Nanobody design against a Clostridium DUF1659 protein

A phenylalanine on a beta strand is the landmark of this site on the DUF1659 domain-containing protein from Clostridium. The strand runs into a loop and then a largely nonpolar stretch of helix. Every structure and binding outcome described here was computed, and none was measured.

Target sequence, possibly one domain of the protein: MIIDNLKSLSLTIEIENGVNSKGEKIFKKRTFSGIRLDAPYENIYNVADAISEILETETGEFLLNKTISIEKTLDEE

Starting nanobody, a VHH of 119 residues: QVKLEESGGGLVQAGRSLRLSCAASEHFSRLSAIGWFRQAPGKERESVAVISLTIDGTSYADSVKGRFTISRDNAKKTLYLQMNSLKPEDTAVYYCAARRIGSDKKLSWGQGTQVTVSS

This is the structural model for those sequences.
Amino acid sequence: MIIDNLKSLSLTIEIENGVNSKGEKIFKKRTFSGIRLDAPYENIYNVADAISEILETETGEFLLNKTISIEKTLDEE
Amino acid sequence: QVKLEESGGGLVQAGRSLRLSCAASEHFSRLSAIGWFRQAPGKERESVAVISLTIDGTSYADSVKGRFTISRDNAKKTLYLQMNSLKPEDTAVYYCAARRIGSDKKLSWGQGTQVTVSS
């Protein structure tokens, strides 16, 4: 059977970065890397949700990035 | 509020390195975030590097990635910023800031330490 293992976790947050020539908001990405693999999703979300206060800026979309390895196990057949 | 005291600033030639320290009055286990901000004359204060202590994640401003490294020593209640390959554009007052767990909003700020990079 095929199993997976979580190898790394990071959080990318869209941060307001001005407006384009059409007056639309543009965003850049700010990434928190090296997140401990057992971090509860609620804690990760709460960091993202609070980031406008910590960085004193508006935020857009929150993205959780996972790197997962996969491997095939031996069947007993 | 947590008391924060920065040190290690000074005048340094471009291309050289400097390490800043920030002594905190509380154990980092009581903090949700701690980091470095900077403000150059006539500019808005910007986030340089931040550690989230609730997820152990680290974030850097694009302008300092690969040159600056944030770290901490929990036993000494001290936050560090190693600044390598310094540029004149890095000239600013550098502030340590922290947020307590359960605080409904705010960063506590240190008094700042001046870093001046000459060409």

Numbering runs sequentially along each chain and follows no antibody scheme. The starting nanobody met the target mainly through CDR2, which lay along the strand carrying F32, followed the loop past R36 and reached V47 on the helix. A script chose the mutations, all in the nanobody, and each candidate was built on and compared with the best design so far, the current lead.

1. S52V, T58F and S59L changed CDR2 together. S52 had rested against target F32 and V47, and T58 had paired backbones with target S33. S59 had packed on target R30 and F32 and hydrogen-bonded to R30 and the T31 backbone. The candidate came out far behind in the prediction. No reliable pose emerged. Replacing small hydroxyl side chains with bulkier nonpolar ones may have disturbed the fit along the strand, but no single mutation could be blamed.

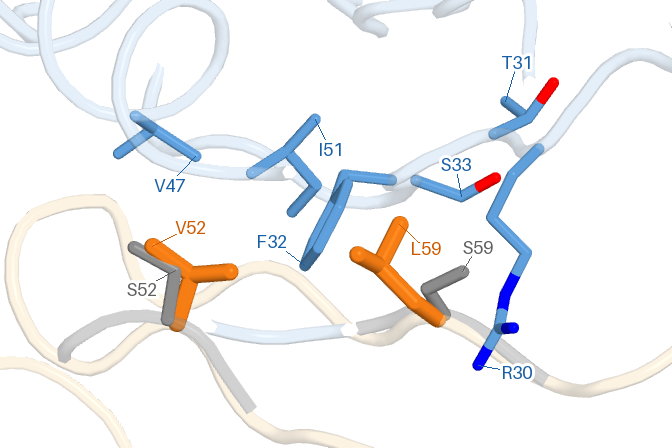
S59L and S52V, overlaid on the earlier pose, near target R30, F32 and V47, with old side chains gray, new ones orange and target residues blue. Each close-up shows one of several predicted models, with close polar atoms joined by dashes; the text goes by what most predictions agree on, which may be fewer bonds.

2. I55L altered the CDR2 residue that nestled among target I35, A39, N43, I44 and V47 and shared a backbone hydrogen bond with R36. The prediction put it far behind the current lead. The nanobody could not be placed with confidence. Leucine is as large as isoleucine but branches one carbon farther out, which suggests that this pocket is selective about shape.

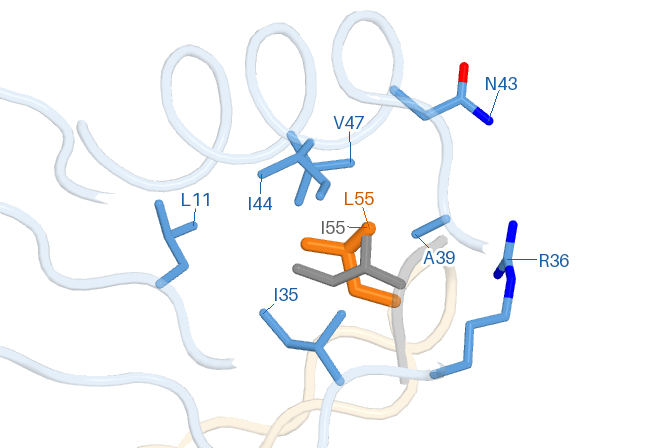
I55L among target I35, A39, N43, I44 and V47.

3. S52L enlarged the CDR2 serine lying against target F32 and V47. This candidate came out ahead in the prediction and became the current lead. L52 kept those contacts and reached target I54. Nanobody A33, V50 and L107 picked up packing on target I54, L55 and E56 respectively, while S59 lost its bond to the T31 backbone. Leucine probably filled a nonpolar space between strand and helix that serine had left partly empty.

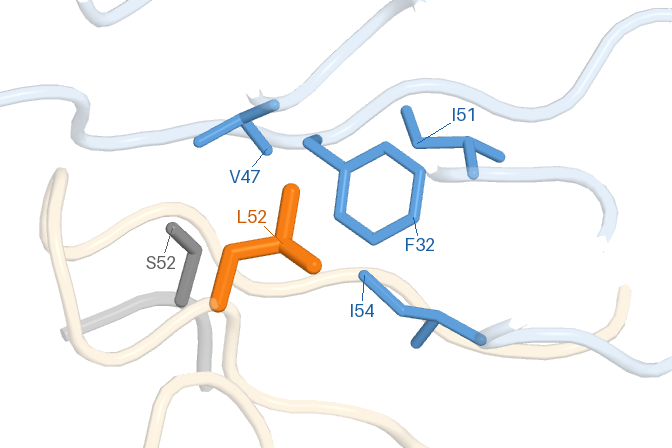
S52L beside target F32, V47, I51 and I54.

4. A33N in CDR1 was combined with T54V and D56G in CDR2. A33 had touched target I54, the T54 backbone had hydrogen-bonded to target R36, and D56 had leaned on that same arginine. In the prediction, the combination came out behind. N33 made no lasting contact, V54 kept the backbone bond, and G56 only grazed the target loop. Nanobody G57 gained a backbone bond with target G34, but R45 lost its salt bridge to target E56. A polar asparagine may have suited the helix poorly, though its effect was not isolated.

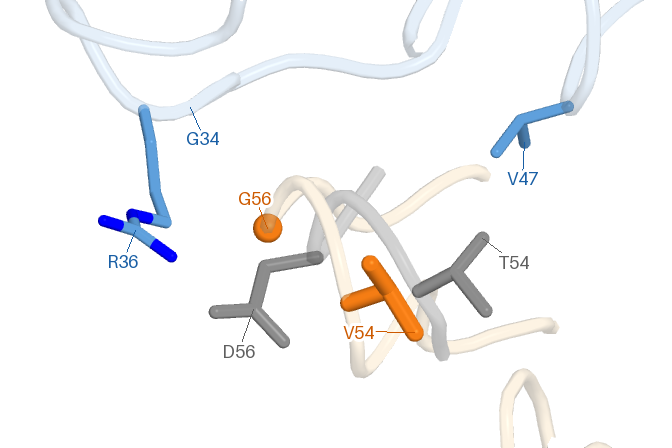
D56G and T54V near target G34, R36 and V47.

5. S59V replaced the CDR2 serine that hydrogen-bonded to target R30 and packed on R30 and F32. It came out far behind in the prediction. With no dependable pose, there were no new contacts to inspect. Valine removes the hydroxyl and adds bulk next to the backbone, and either could have mattered. The same preference for a small polar residue may have contributed to the result in candidate 1.

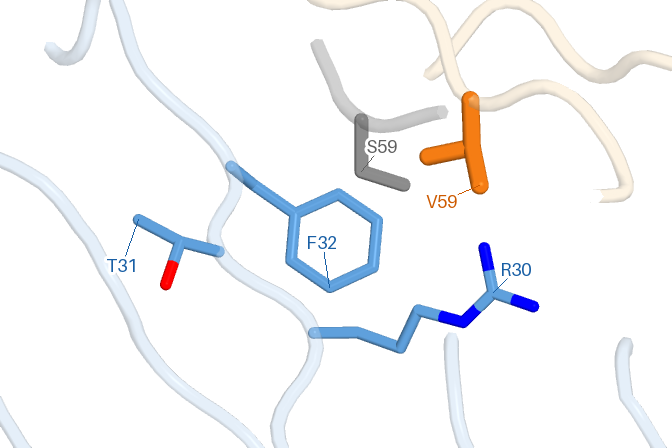
S59V beside target R30, T31 and F32.

6. L52N and I55L in CDR2 were joined by R100K in CDR3. L52 had packed on target F32, V47 and I54, and I55 on target I35, N43 and V47, while R100 had no regular partner. The prediction left this candidate far behind. Its position on the target was uncertain. I55L had already been costly alone, and an amide in the nonpolar space at position 52 plausibly added to the cost.

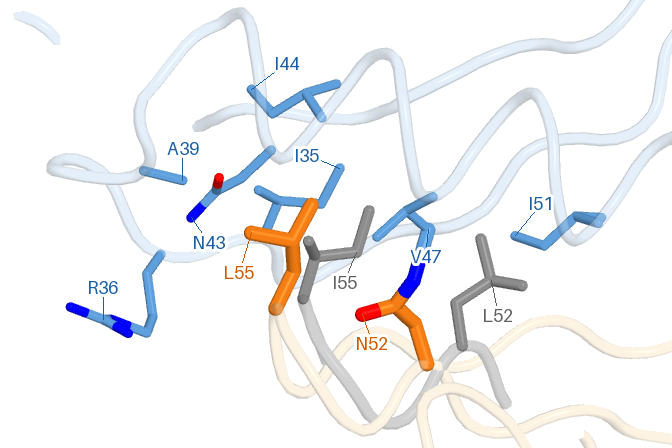
I55L and L52N near target I35, N43, V47 and I51.

7. I55T and T58E in CDR2 came with D104Y in CDR3. I55 had occupied its pocket beside target I35, N43 and V47, T58 had paired backbones with target S33, and D104 had made no steady contact. Together they came out behind the current lead in the prediction. Both CDR2 backbone bonds survived, and Y104 found no partner. T55 touched target I35, N43 and I44 but not V47, and nanobody R99 lost its salt bridge to target E53. Threonine branches like isoleucine but is smaller and more polar, so it may have underfilled the pocket, although the other mutations could share the blame.

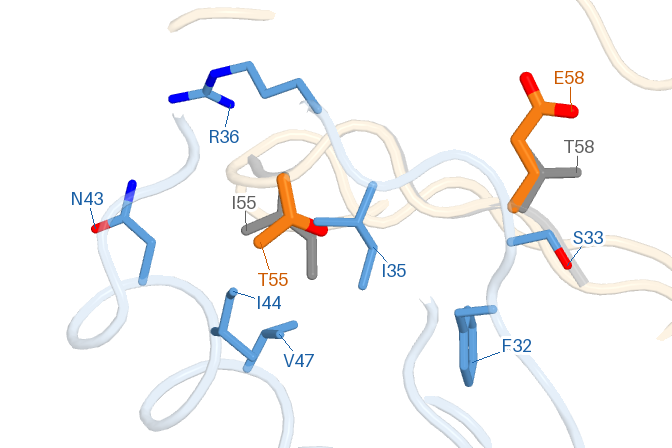
I55T and T58E near target S33, I35, N43 and V47.

8. L52Y, T54I and I55L all fell in CDR2. L52 had covered target F32, V47 and I54, while T54 and I55 had bonded through their backbones to target R36, with the I55 side chain in its pocket. The result came out far behind in the prediction. No trustworthy pose was found. Tyrosine may have been too large for position 52, but with I55L present again, little could be learned about either of the other mutations.

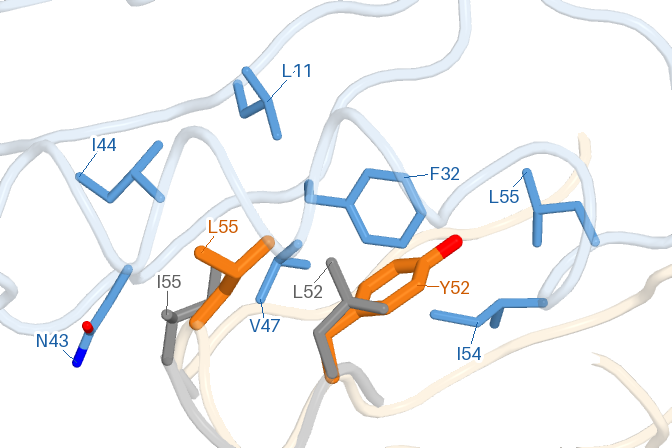
I55L and L52Y, overlaid on the earlier pose, near target F32, N43, I44 and V47.

9. D56G, now alone, removed the CDR2 side chain that leaned on target R36. The prediction placed it ahead, making it the current lead. G56 merely brushed target G34, I35 and R36, but neighboring G57 formed a backbone bond with G34, and L52 shifted from target I54 to I51. Glycine permits backbone angles that other residues resist, and it probably let CDR2 follow the target loop more closely. In hindsight, the setback in candidate 4 pointed to A33N, T54V or both.

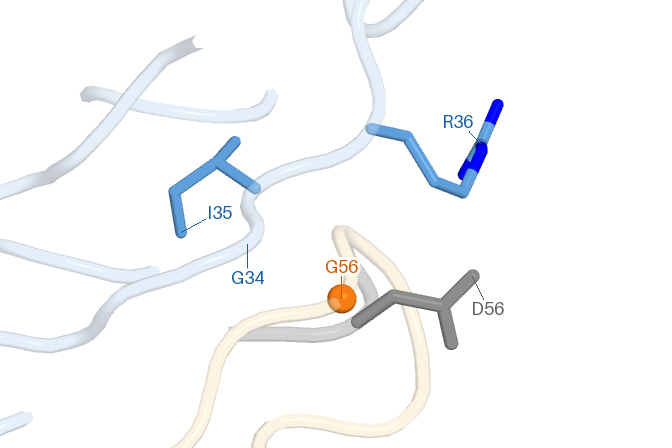
D56G beside target G34, I35 and R36.

10. G56S put a small side chain back where glycine had skimmed target G34, I35 and R36. The candidate came out behind in the prediction. S56 made only glancing contacts, and the bond between nanobody G57 and target G34 disappeared. That bond had also been absent with aspartate, supporting the idea that this turn benefits from having no side chain at position 56.

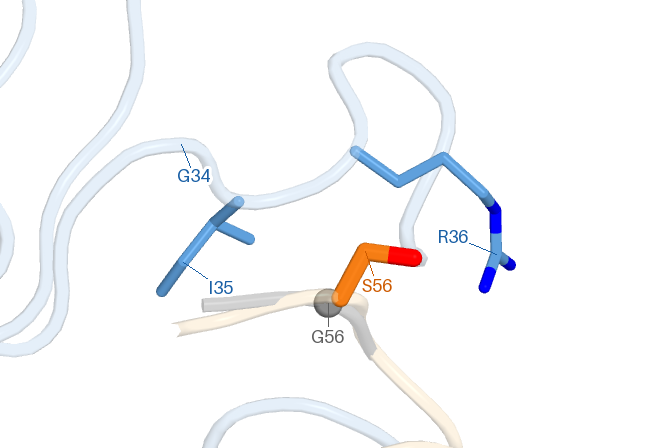
G56S beside target G34, I35 and R36.

11. G57T replaced the next CDR2 glycine, whose backbone bonded to target G34. Against the current lead, it came out far behind in the prediction. T57 hydrogen-bonded to the backbone of target S33 instead, and T58 lost its own pairing with S33. Nanobody T54 switched its backbone bond from target R36 to N43, and V50 left target F32. The branched side chain appears to have pushed CDR2 out of alignment with the strand and loop.

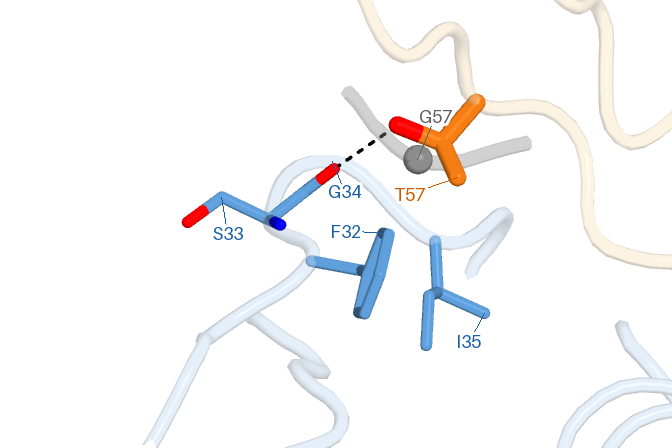
G57T near target F32, S33, G34 and I35.

12. I55L was tried again, now alongside L52 and G56, with the isoleucine packed among target I35, A39, N43, I44 and V47. It came out behind in the prediction, by less than in candidate 2. L55 kept the R36 backbone bond and most of the pocket but missed A39. Farther off, nanobody A33 and L107 lost their packing, and R99 its salt bridge to target E53. The different branching may have tilted the nanobody enough to loosen these distant contacts.

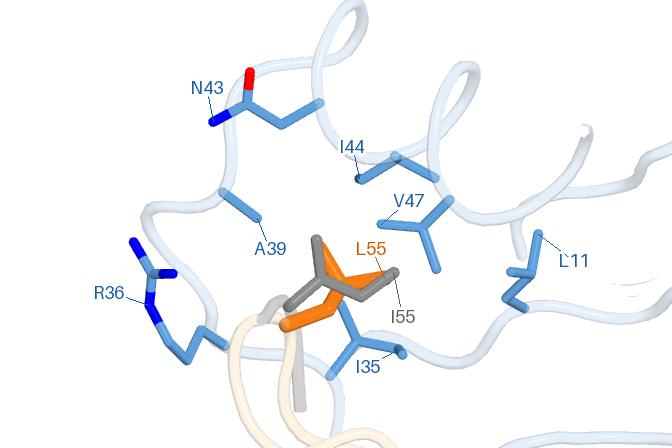
I55L among target I35, A39, N43, I44 and V47.

13. L52D introduced a charge where the CDR2 leucine packed on target F32, V47 and I51. In the prediction, this candidate came out far behind. D52 still touched F32 and V47 but not I51, and the bond between nanobody G57 and target G34 was lost. Framework F37 gained a contact with target I54, evidently too little to compensate. Burying a carboxylate among nonpolar side chains was the likely penalty.

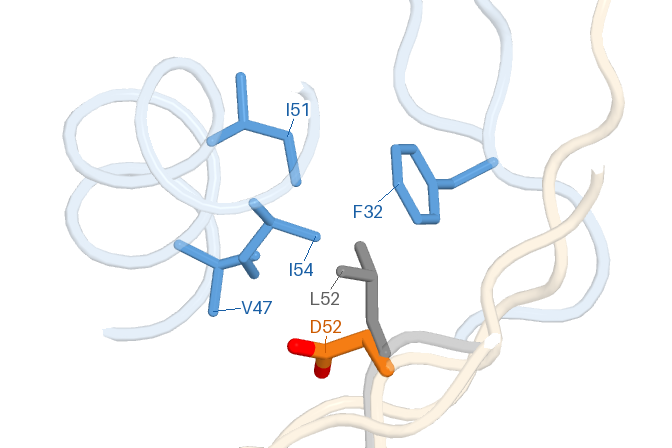
L52D beside target F32, V47, I51 and I54.

14. S32Y in CDR1, T54I in CDR2 and R99F in CDR3 were made together. S32 had no steady contact, T54 had bonded through its backbone to target R36, and R99 had formed a salt bridge with target E53 while packing on target I54. The trio came out ahead in the prediction and was carried forward as the current lead. Y32 packed on target V47 and A50, nanobody I54 kept the backbone bond and added V47, and F99 covered target A50 and I54. Nanobody K105 took over the salt bridge to E53 and S59 regained its bond to target T31, although A33, R45 and V50 each lost a contact. Broader nonpolar coverage of the helix probably explains the gain, but no mutation could be credited individually.

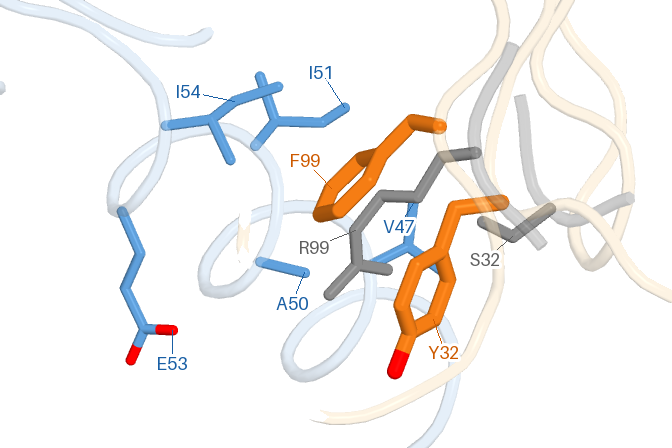
R99F and S32Y near target V47, A50, E53 and I54.

15. F99H exchanged the CDR3 ring that packed on target A50 and I54. The prediction had it coming out behind. H99 stayed on A50 and hydrogen-bonded to its backbone, but no longer reached target I54. The smaller, more polar ring seemingly gave up more in packing than the hydrogen bond returned.

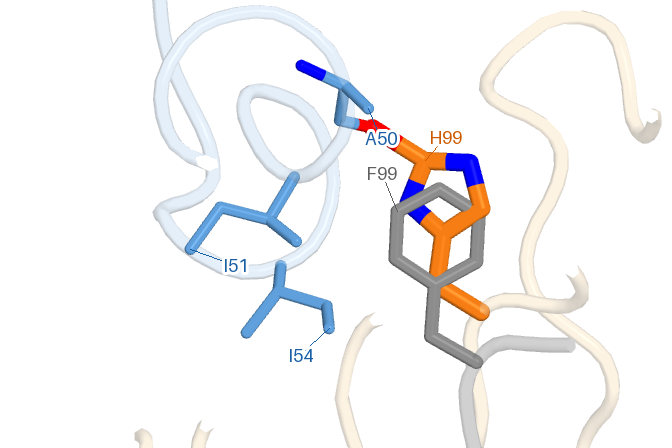
F99H beside target A50, I51 and I54.

16. L52M changed the CDR2 leucine lying on target F32 and I51. It came out far behind the current lead in the prediction. M52 touched the same residues, so the contacts did not explain the drop. A flexible, unbranched chain may fill this space less snugly, and nonpolar character alone appeared insufficient.

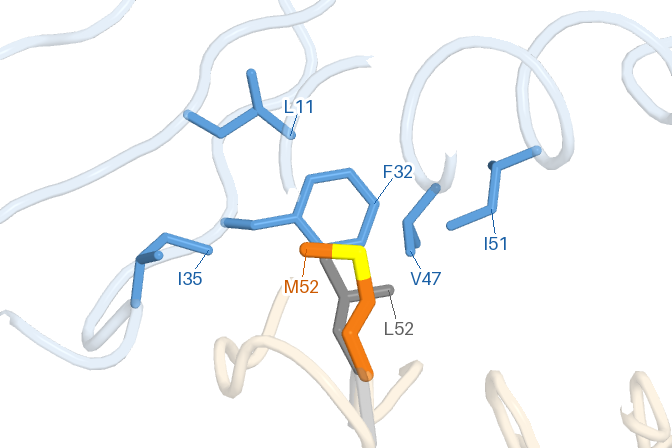
L52M near target F32, V47 and I51.

17. L107F enlarged a CDR3 residue that packed on target I54. This candidate came out behind in the prediction. F107 kept that contact and framework F37 joined it, but Y32 left target A50, nanobody I54 left target V47, and S59 lost its bond to target T31. Framework E44 also moved close to the like-charged target E56. The larger ring may have rocked the nanobody into a less favorable position.

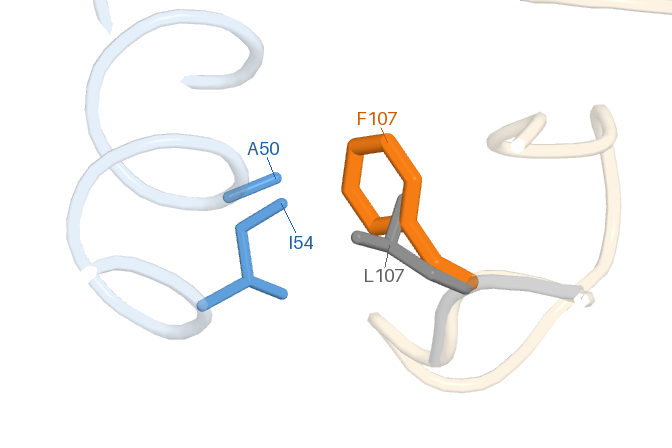
L107F, with the earlier binder overlaid on the new pose, beside target A50 and I54.

The best design overall was candidate 14, carrying S32Y, S52L, T54I, D56G and R99F. It came out far ahead of the starting nanobody in the prediction, with a confidently modelled interface.

Final sequence: QVKLEESGGGLVQAGRSLRLSCAASEHFSRLYAIGWFRQAPGKERESVAVILLIIGGTSYADSVKGRFTISRDNAKKTLYLQMNSLKPEDTAVYYCAAFRIGSDKKLSWGQGTQVTVSS

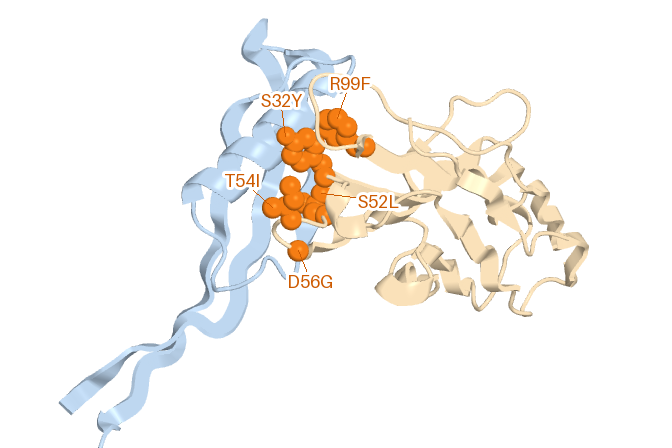
The final complex, with the target pale blue, the nanobody pale orange and the side chains that differ from the start shown as orange spheres.

For this target, the predictions favor a CDR2 that follows the backbone of target S33, G34 and R36 while placing well-shaped nonpolar side chains between strand and helix. In the nanobody, that means isoleucine at 55 for the pocket around target I35 and V47, leucine at 52 against target F32 and I51, glycines at 56 and 57, and serine at 59 beside the strand. They also favor covering target V47, A50 and I54 with nanobody Y32, I54 and F99, a set whose gain was seen only in combination, with L107 alongside and K105 paired with target E53. They disfavor aspartate or methionine at nanobody position 52, leucine at 55, side chains at 56 or 57, valine at 59, histidine at 99 and phenylalanine at 107.